The chemical problem at this site is its mixture. Greasy and aromatic side chains lie among acidic and basic ones, and glycine-rich loops expose backbone groups that can hydrogen-bond. A binder has to cover the nonpolar patches while giving the charged and polar groups suitable partners.

The target is an SMI1/KNR4 family protein from Aeromonas, and the binder is a 90-residue helical minibinder. All structures here are modelled, and "better" or "worse" reflects predicted interface quality, with no experiment behind it.

Target sequence: MDFAAFKQLVENVKDDHPIWFGVESDDTPNEAAIAEAEGKLGAKLPADYKDFIFEYGGGYFALANVFSLGKQSDWNLIDLNYKYDAIRNGHILVSENGLGDFYGFKVVNGVCEPKIYFYDHEIEAWQESPHNNLFNYLKRFALSN

Starting binder: SEDKIEEMERLLKQIEEADDEGKKDLLKELIKLMKEVFEERLKKRGISDSQKKRPEKRFEVLSEKAGDPSFYKDAEYFLERMLDMLERRQ

Here is the predicted structure of the unmutated complex.
């Protein structure tokens, strides 16, 4: 799913399910915030993540969440990746289900791949997921029941 | 907790069959039960008080909207997604 198609889906879901967007998302970041995050995390973030965060801010997003660069965010990307550094194992955490599991980007040669991986807290390991990018992930968990 | 998951599934079915007055009461009951299950699971994981605020904000919105018939179907879908999350479906 590309970003243009994702934006259209978001508008359709906002029209059909306004209660899903009842909790406000974070403010959108500037490019300096992205550069700071990449420097602190030691990897380039995916283009899909950057497109999403510049448009939608992150934090609460419909039925799910996306770790954001909001200084006051409940899901600050930098803070949560530092807090859970022990489980990252070559990944950058980008979302969670609130039950101990995480979703993240795999880092290869200092660059995040666009695919979403799943950290299962019960087995304490990263696994493949069916979500080929952040937009497919959010279609499944934020924009569908 | 499996008993509570089964109870939430039964409540969702009852909501589908109820009239608007019945939906209102059933939605409130389901929201309450779901909050209890989330709190139990967060406790078991040692999640901090600040991290517990995240689901609380969502339940506040659901509780406010569950009294308005124009939002009943939307609230039902939201609760279905939260049950899906509790079951850790991919």
């Amino acid at each position: 799913m590309d970003f243009a198609a994702f934006k259209q889906l978001v508008e359709n879901v906002k029209d059909d399910h306004p209660i899903w967007f009842g909790v406000e998302s974070d403010d959108t970041p500037n490019e300096a915030a992205i550069a700071e995050a990449e420097g602190k995390l030691g990897a380039k973030l995916p283009a899909d993540y950057k497109d999403f965060i510049f448009e939608y801010g992150g934090g609460y997003f419909a039925l799910a969440n996306v770790f954001s660069l909001g200084k006051q965010s409940d899901w600050n990307l930098i803070d949560l990746n530092y807090k859970y550094d022990a489980i990252r194992n070559g990944h950058i955490l980008v979302s969670e289900n609130g039950l101990g599991d995480f979703y993240g980007f795999k880092v290869v040669n200092g660059v995040c791949e666009p695919k979403i991986y799943f950290y299962d807290h019960e087995i304490e390991a990263w696994q493949e997921s069916p979500h080929n990018n952040l937009f497919n992930y959010l279609k499944r968990f934020a924009l569908s029941n | 907790s499996e008993d509570k998951i089964e109870e939430m599934e039964r409540l969702l079915k009852q909501i589908e069959e109820a009239d608007d007055e019945g939906k209102k009461d059933l939605l409130k009951e389901l929201i309450k039960l779901m909050k209890e299950v989330f709190e139990e699971r967060l406790k078991k994981r040692g999640i901090s008080d600040s991290q517990k605020k995240r689901p609380e904000k969502r339940f506040e919105v659901l509780s406010e909207k569950a009294g308005d018939p124009s939002f009943y179907k939307d609230a039902e879908y939201f609760l279905e997604r939260m049950l899906d999350m509790l079951e850790r479906r991919q």

In the starting model, binder helix 2 meets the target's L99 loop through F38, R41 and R45. Helix 3 runs past target Y60, D74, K83 and E96. Helix 4 covers target H17, W20 and L63, and the C-terminal tail reaches target D101, D120 and Y103. "The template" means the best design so far, beginning with this one.

## Variant 1

The mutations are Q51->E and V61->F in helix 3, M85->V in helix 4 and R89->I in the tail. This variant is predicted to bind better and becomes the template. Q51 hydrogen-bonds to target K83 and Y84; E51 keeps Y84 and forms a salt bridge with K83, though it sits near the like-charged E96. F61 still covers target G22 and V23 and adds I19, while K65 loses its I19 contact. V85 stays against target N97, and residue 89 makes only glancing contact either way. The new charge pairing and larger aromatic surface probably help, but the four mutations can't be separated.

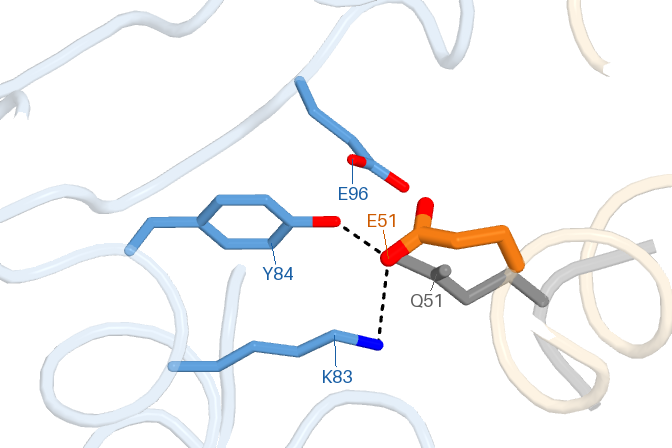
Q51->E in close-up, with the old side chain gray, the new one orange, and target K83, Y84 and E96 blue. Each close-up shows one of several predicted models, with close polar atoms joined by dashes; the discussion ignores those that don't recur across predictions.

## Variant 2

This variant combines R54->F in helix 3 with R81->L in helix 4. Computed binding goes down sharply, and the template stays. R54 forms a salt bridge with target E96, hydrogen-bonds to the D74 backbone and lies against W75. R81 rests on target L63 and F141, near the like-charged R140. The variant has no reliable modelled placement, so its new contacts can't be read. Losing the E96 charge pair may contribute.

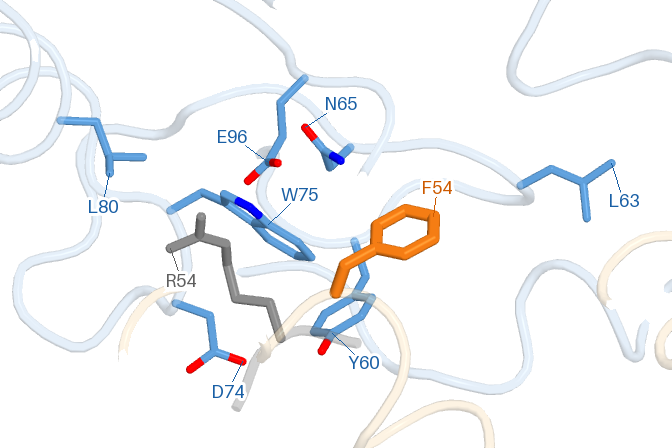
R54->F in close-up, with target Y60, D74, W75 and E96 among the residues drawn.

## Variant 3

Here F38->A in helix 2 joins R54->A in helix 3. Predicted affinity decreases by a large margin, so the template is unchanged. F38 covers target L99, and R54 has the E96, D74 and W75 contacts described above. Alanine is too small to replace either side chain's reach, a likely reason for the drop, although again no dependable pose shows what remains.

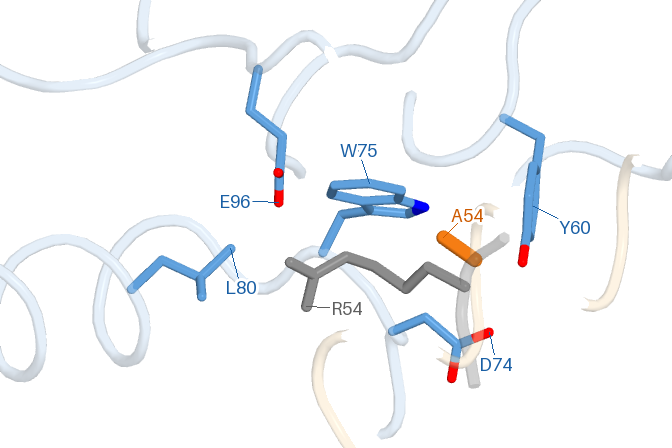
R54->A in close-up, with target Y60, D74, W75 and E96 among the residues drawn.

## Variant 4

The mutations are K65->M in helix 3 and Y77->I in helix 4. The pair is predicted to bind better and is carried forward. K65 has no steady target contact, whereas M65 lies against target I19. I77 keeps Y77's contacts with target W20 and N145 but gives up H17. Elsewhere, D84 gains a salt bridge with target R140, and R54 loses a backbone hydrogen bond to Y60. A nonpolar side chain beside I19 plausibly suits the site better than a lysine; how much each mutation contributes is unknown.

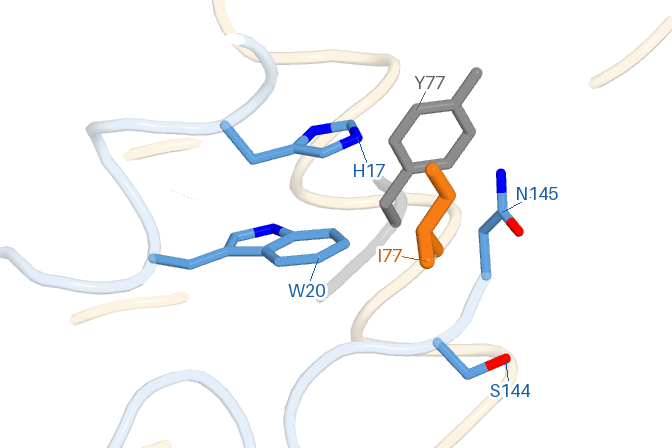
Y77->I in close-up, with target H17, W20, S144 and N145.

## Variant 5

R45->K in helix 2 is tried with E51->W in helix 3. Computed binding goes down, and the template stays. R45 hydrogen-bonds to the backbone of target L99 and also touches G100 and H121; K45 keeps only H121. W51 trades the K83 salt bridge and Y84 hydrogen bond for contacts with E96, G98 and G100, including a hydrogen bond to E96. The lost polar pairings probably cost more than the tryptophan's added surface returns.

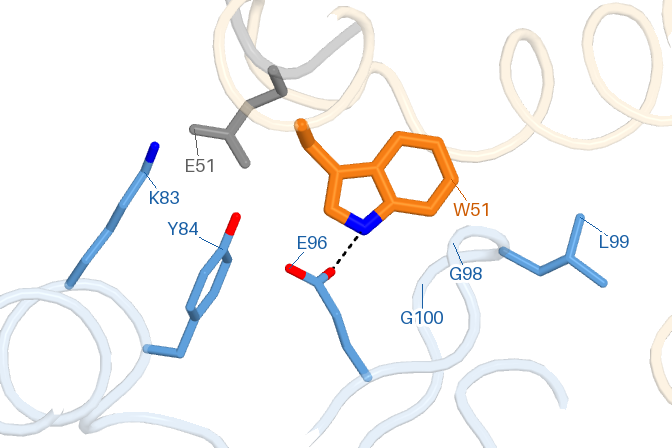
E51->W in close-up, with target K83, Y84, E96, G98, L99 and G100.

## Variant 6

R54->F in helix 3 returns, now with Q90->H in the tail. Predicted affinity increases, and both mutations enter the template. R54 contacts target D74 and W75 and pairs with E96. F54 gives up that salt bridge but spreads over Y60, A64, N65, W75, E96 and N97. H90 keeps Q90's contacts with target F118 and P130 and adds a hydrogen bond to Y103. R45 also gains a salt bridge with target E122. The broad aromatic contact may outweigh the lost charge pair. Variant 2 had the same R54->F, but with another partner and an earlier template.

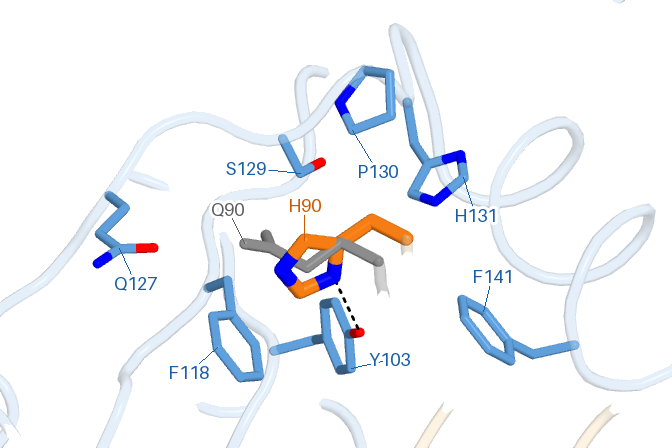
Q90->H in close-up, with target Y103, F118, P130 and H131 among the residues drawn.

## Variant 7

Four mutations come together: R45->M in helix 2, F54->M in helix 3, and F71->I and R81->M in helix 4. The variant is predicted to bind far worse, and the template holds. R45 pairs with target E122 and hydrogen-bonds to the L99 backbone; F54 covers the Y60 to N97 patch; F71 touches I19; R81 hydrogen-bonds to S144. The model finds no trustworthy pose. Losing R45's charge and two aromatic rings is a plausible cause, with no way to apportion it.

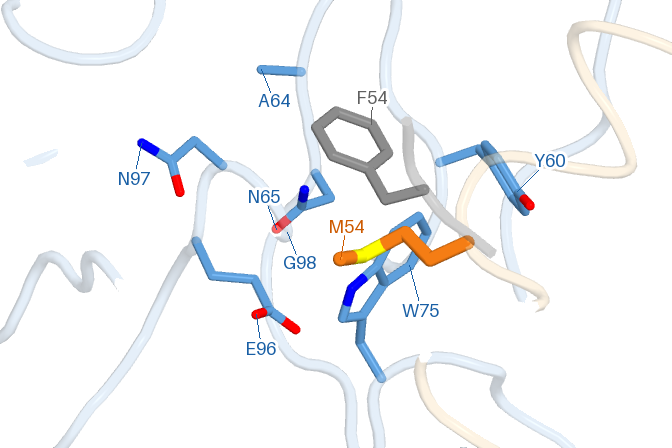
F54->M in close-up, with target Y60, A64, N65, W75, E96, N97 and G98.

## Variant 8

R45->T in helix 2 is paired with D74->Y in helix 4. Computed binding falls steeply, so neither mutation is kept. R45 has the L99, H121 and E122 contacts already described. D74 hydrogen-bonds to target H17, touches I19 and W20, and makes a backbone hydrogen bond to W20. Threonine is short and uncharged, and tyrosine lacks aspartate's charge, so both probably lose polar pairing. No confident placement confirms this.

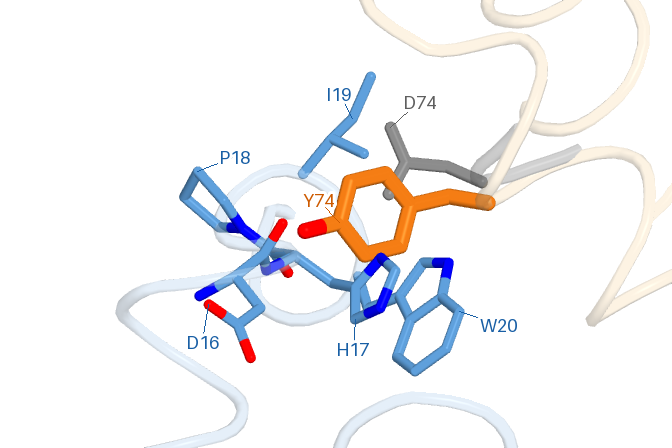
D74->Y laid onto the earlier design's pose, with target D16, H17, P18, I19 and W20.

## Variant 9

The mutations are K57->L in helix 3 and F78->Y in helix 4. Predicted affinity is essentially unchanged, and the template stays. L57 keeps K57's contacts with target V23 and Y60, and Y78 stays against L63. F54 loses its touch on target E96, and P55 its touch on G98. With the main contacts at both mutated positions preserved, a flat result is unsurprising.

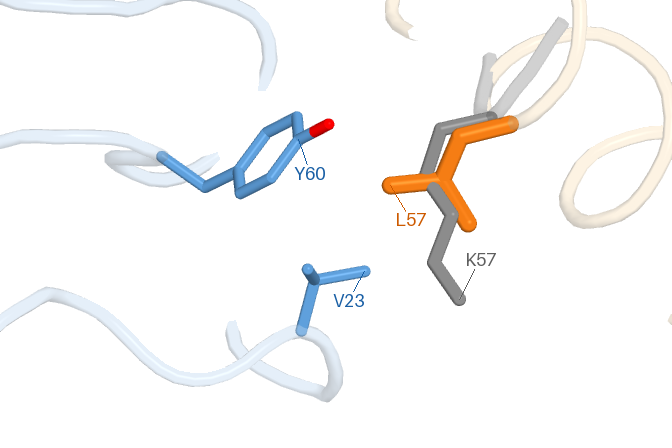
K57->L in close-up, with target V23 and Y60.

## Variant 10

L42->I in helix 2 accompanies E51->W in helix 3. The variant is predicted to bind worse and is set aside. L42 covers target L99, while I42 only grazes G98. W51 again loses the K83 salt bridge and Y84 hydrogen bond, keeping contact with E96 alone. As in variant 5, an uncharged ring is probably a poor substitute for glutamate near K83, but L42->I may share the blame.

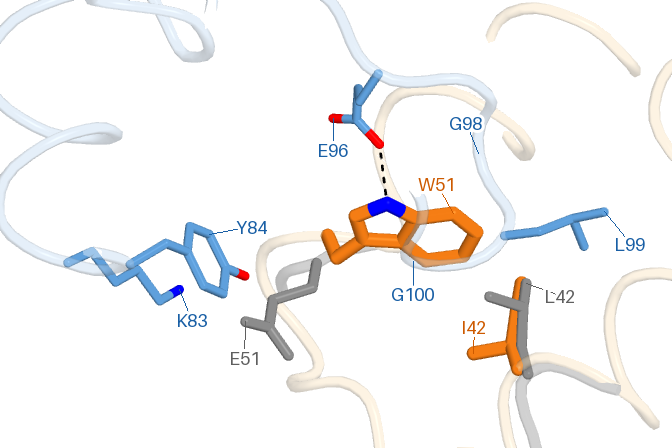
E51->W and L42->I in close-up, with target K83, Y84, E96, G98, L99 and G100.

## Variant 11

This variant carries R58->Q in helix 3 and R81->L in helix 4. Computed binding goes up, and it becomes the template. R58 hydrogen-bonds to the backbone of target L63 and N97; Q58 touches that area only lightly. R81 sits near the like-charged R140 and hydrogen-bonds to S144, whereas L81 lies against L63 and F141. Removing a like charge and adding nonpolar contact is a reasonable explanation, though R58->Q is not isolated. R81->L also appeared in variant 2, in an earlier template.

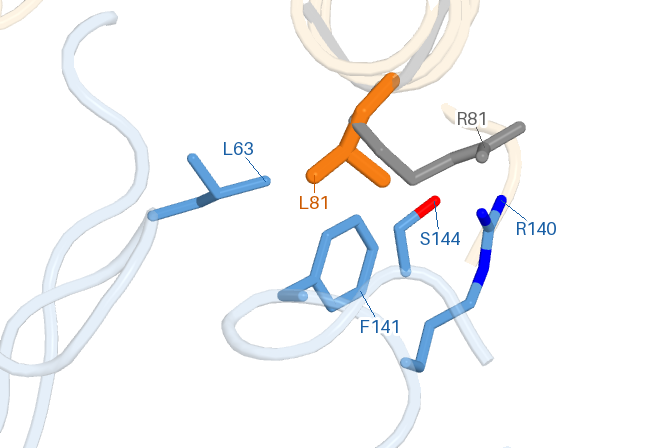
R81->L in close-up, with target L63, R140, F141 and S144.

## Variant 12

K44->R in helix 2 and P55->A in helix 3 are tried together. Predicted affinity decreases, and the template remains. Residue 44 has no steady target contact before or after. P55 touches target G98; A55 does not. The whole pose shifts: F38 and L42 leave L99, while I47 reaches it and S48 hydrogen-bonds to E96. Less nonpolar cover over L99 may explain the loss.

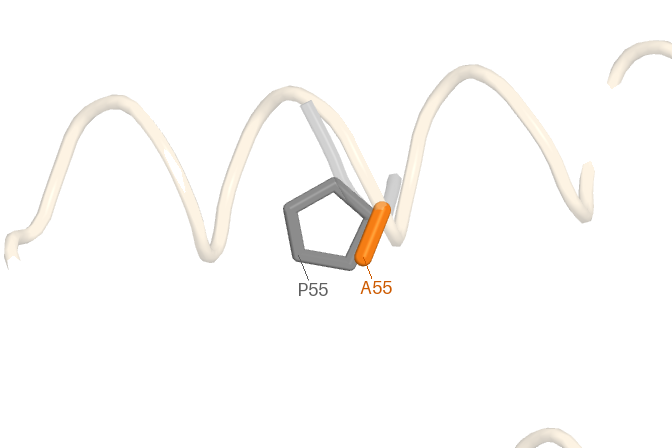
P55->A with the old binder laid onto the new pose, where no target residue is close enough to be drawn.

## Variant 13

Both mutations are in helix 4: F71->I and I77->V. The result is predicted to bind far worse, and the template is kept. F71 lies against target I19 and I77 against W20. Each replacement is smaller, so thinner nonpolar cover is a possible cause, but no reliable pose is available to test the idea.

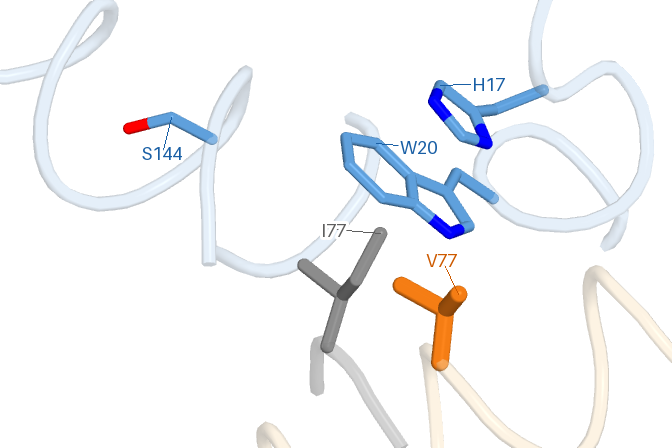
I77->V in close-up, with target H17, W20 and S144.

## Variant 14

I47->L, in the loop between helices 2 and 3, joins K57->D in helix 3. Computed binding holds level, so the template does not change. I47's contact with target G100 disappears. D57 gives up V23 but stays on Y60 and hydrogen-bonds to it, and R41 gains contact with L99. These gains and losses may roughly cancel.

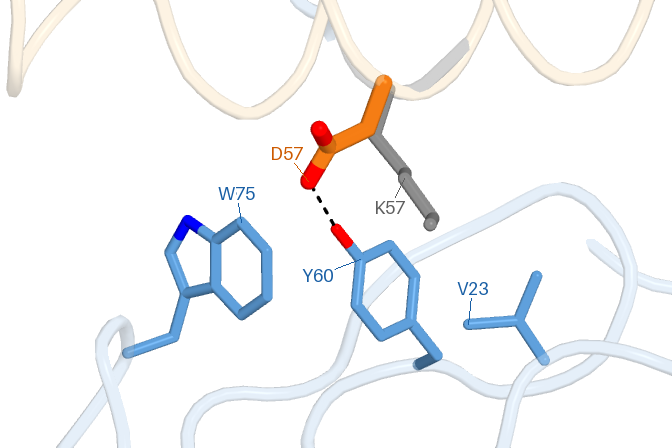
K57->D in close-up, with target V23, Y60 and W75.

## Variant 15

L30->V in helix 2 is combined with P55->A in helix 3. Predicted affinity drops heavily, and the template stays. Residue 30 has no steady target contact in either model. A55 loses G98, and the pose shifts much as in variant 12, with F38 and L42 leaving target L99. That lost cover may matter, but the contacts don't explain why this fall is larger.

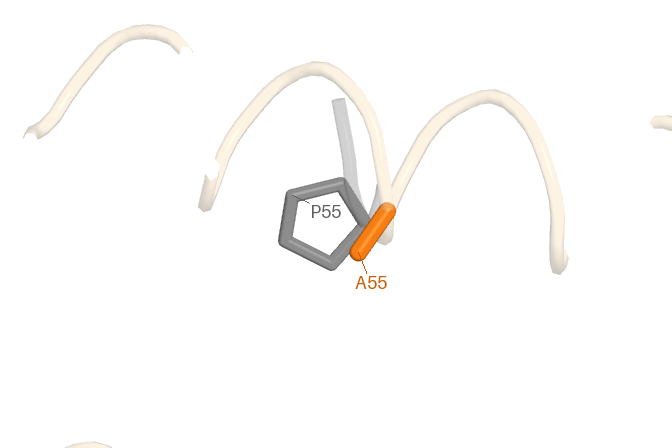
P55->A with the old binder laid onto the new pose, where no target residue is close enough to be drawn.

## Variant 16

D74->P and L86->I both fall in helix 4. The variant is predicted to bind far worse and is not carried forward. D74 has the same H17, I19 and W20 contacts as in variant 8, and L86 lies against target L99. Proline cannot replace aspartate's charged, hydrogen-bonding side chain, a likely part of the problem. No dependable pose shows the rest.

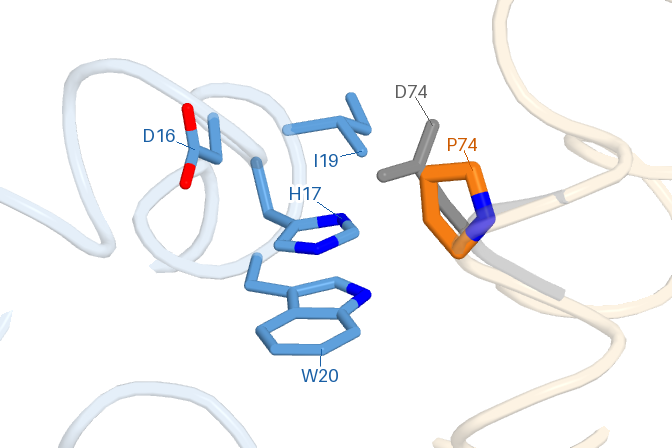
D74->P laid onto the earlier design's pose, with target D16, H17, I19 and W20.

## The overall best

The best design is variant 11, predicted to bind far better than the starting binder, with a confidently modelled interface.

Final binder: SEDKIEEMERLLKQIEEADDEGKKDLLKELIKLMKEVFEERLKKRGISDSEKKFPEKQFEFLSEMAGDPSFYKDAEIFLELMLDVLERIH

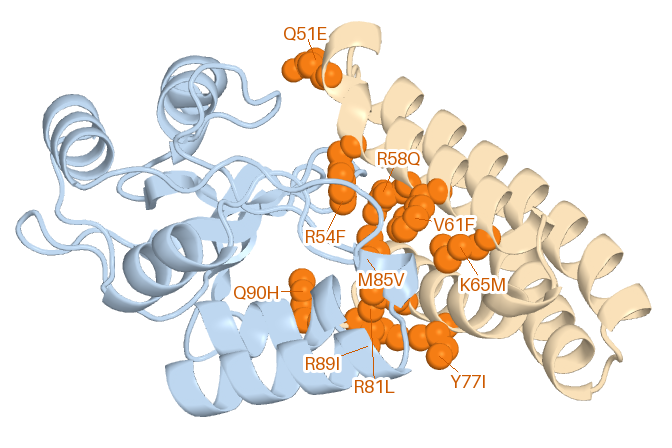
The whole final complex, with the target pale blue, the binder pale orange and the side chains that differ from the start shown as orange spheres.

## What this target wants from a binder

Mutations always came in groups, so these lessons are what the predictions favor, not isolated effects.

Around target L99, they favor nonpolar side chains at 38 and 42, with arginine at 45 to pair with D101 and E122; lysine, methionine and threonine at 45 all came with losses. Proline is the safer choice at 55, since both alanine variants shifted the pose.

Near target K83 and Y84, glutamate suits 51, and tryptophan fared worse twice. At 54, phenylalanine covers the Y60, W75 and N97 patch in the best design, though its first trial failed in an earlier template.

Over target I19 and W20, the predictions favor phenylalanine at 61 and 71, methionine at 65 and isoleucine at 77. Aspartate belongs at 74, where tyrosine and proline both accompanied large losses. Leucine at 81 suits L63 and F141 in the final setting, and histidine at 90 suits Y103 and F118.

Position 57 looks tolerant: lysine, leucine and aspartate score alike in these predictions. The main things to avoid are trimming the nonpolar contacts, removing the charges at 45, 51 and 74, and assuming that a mutation will behave the same way in every template.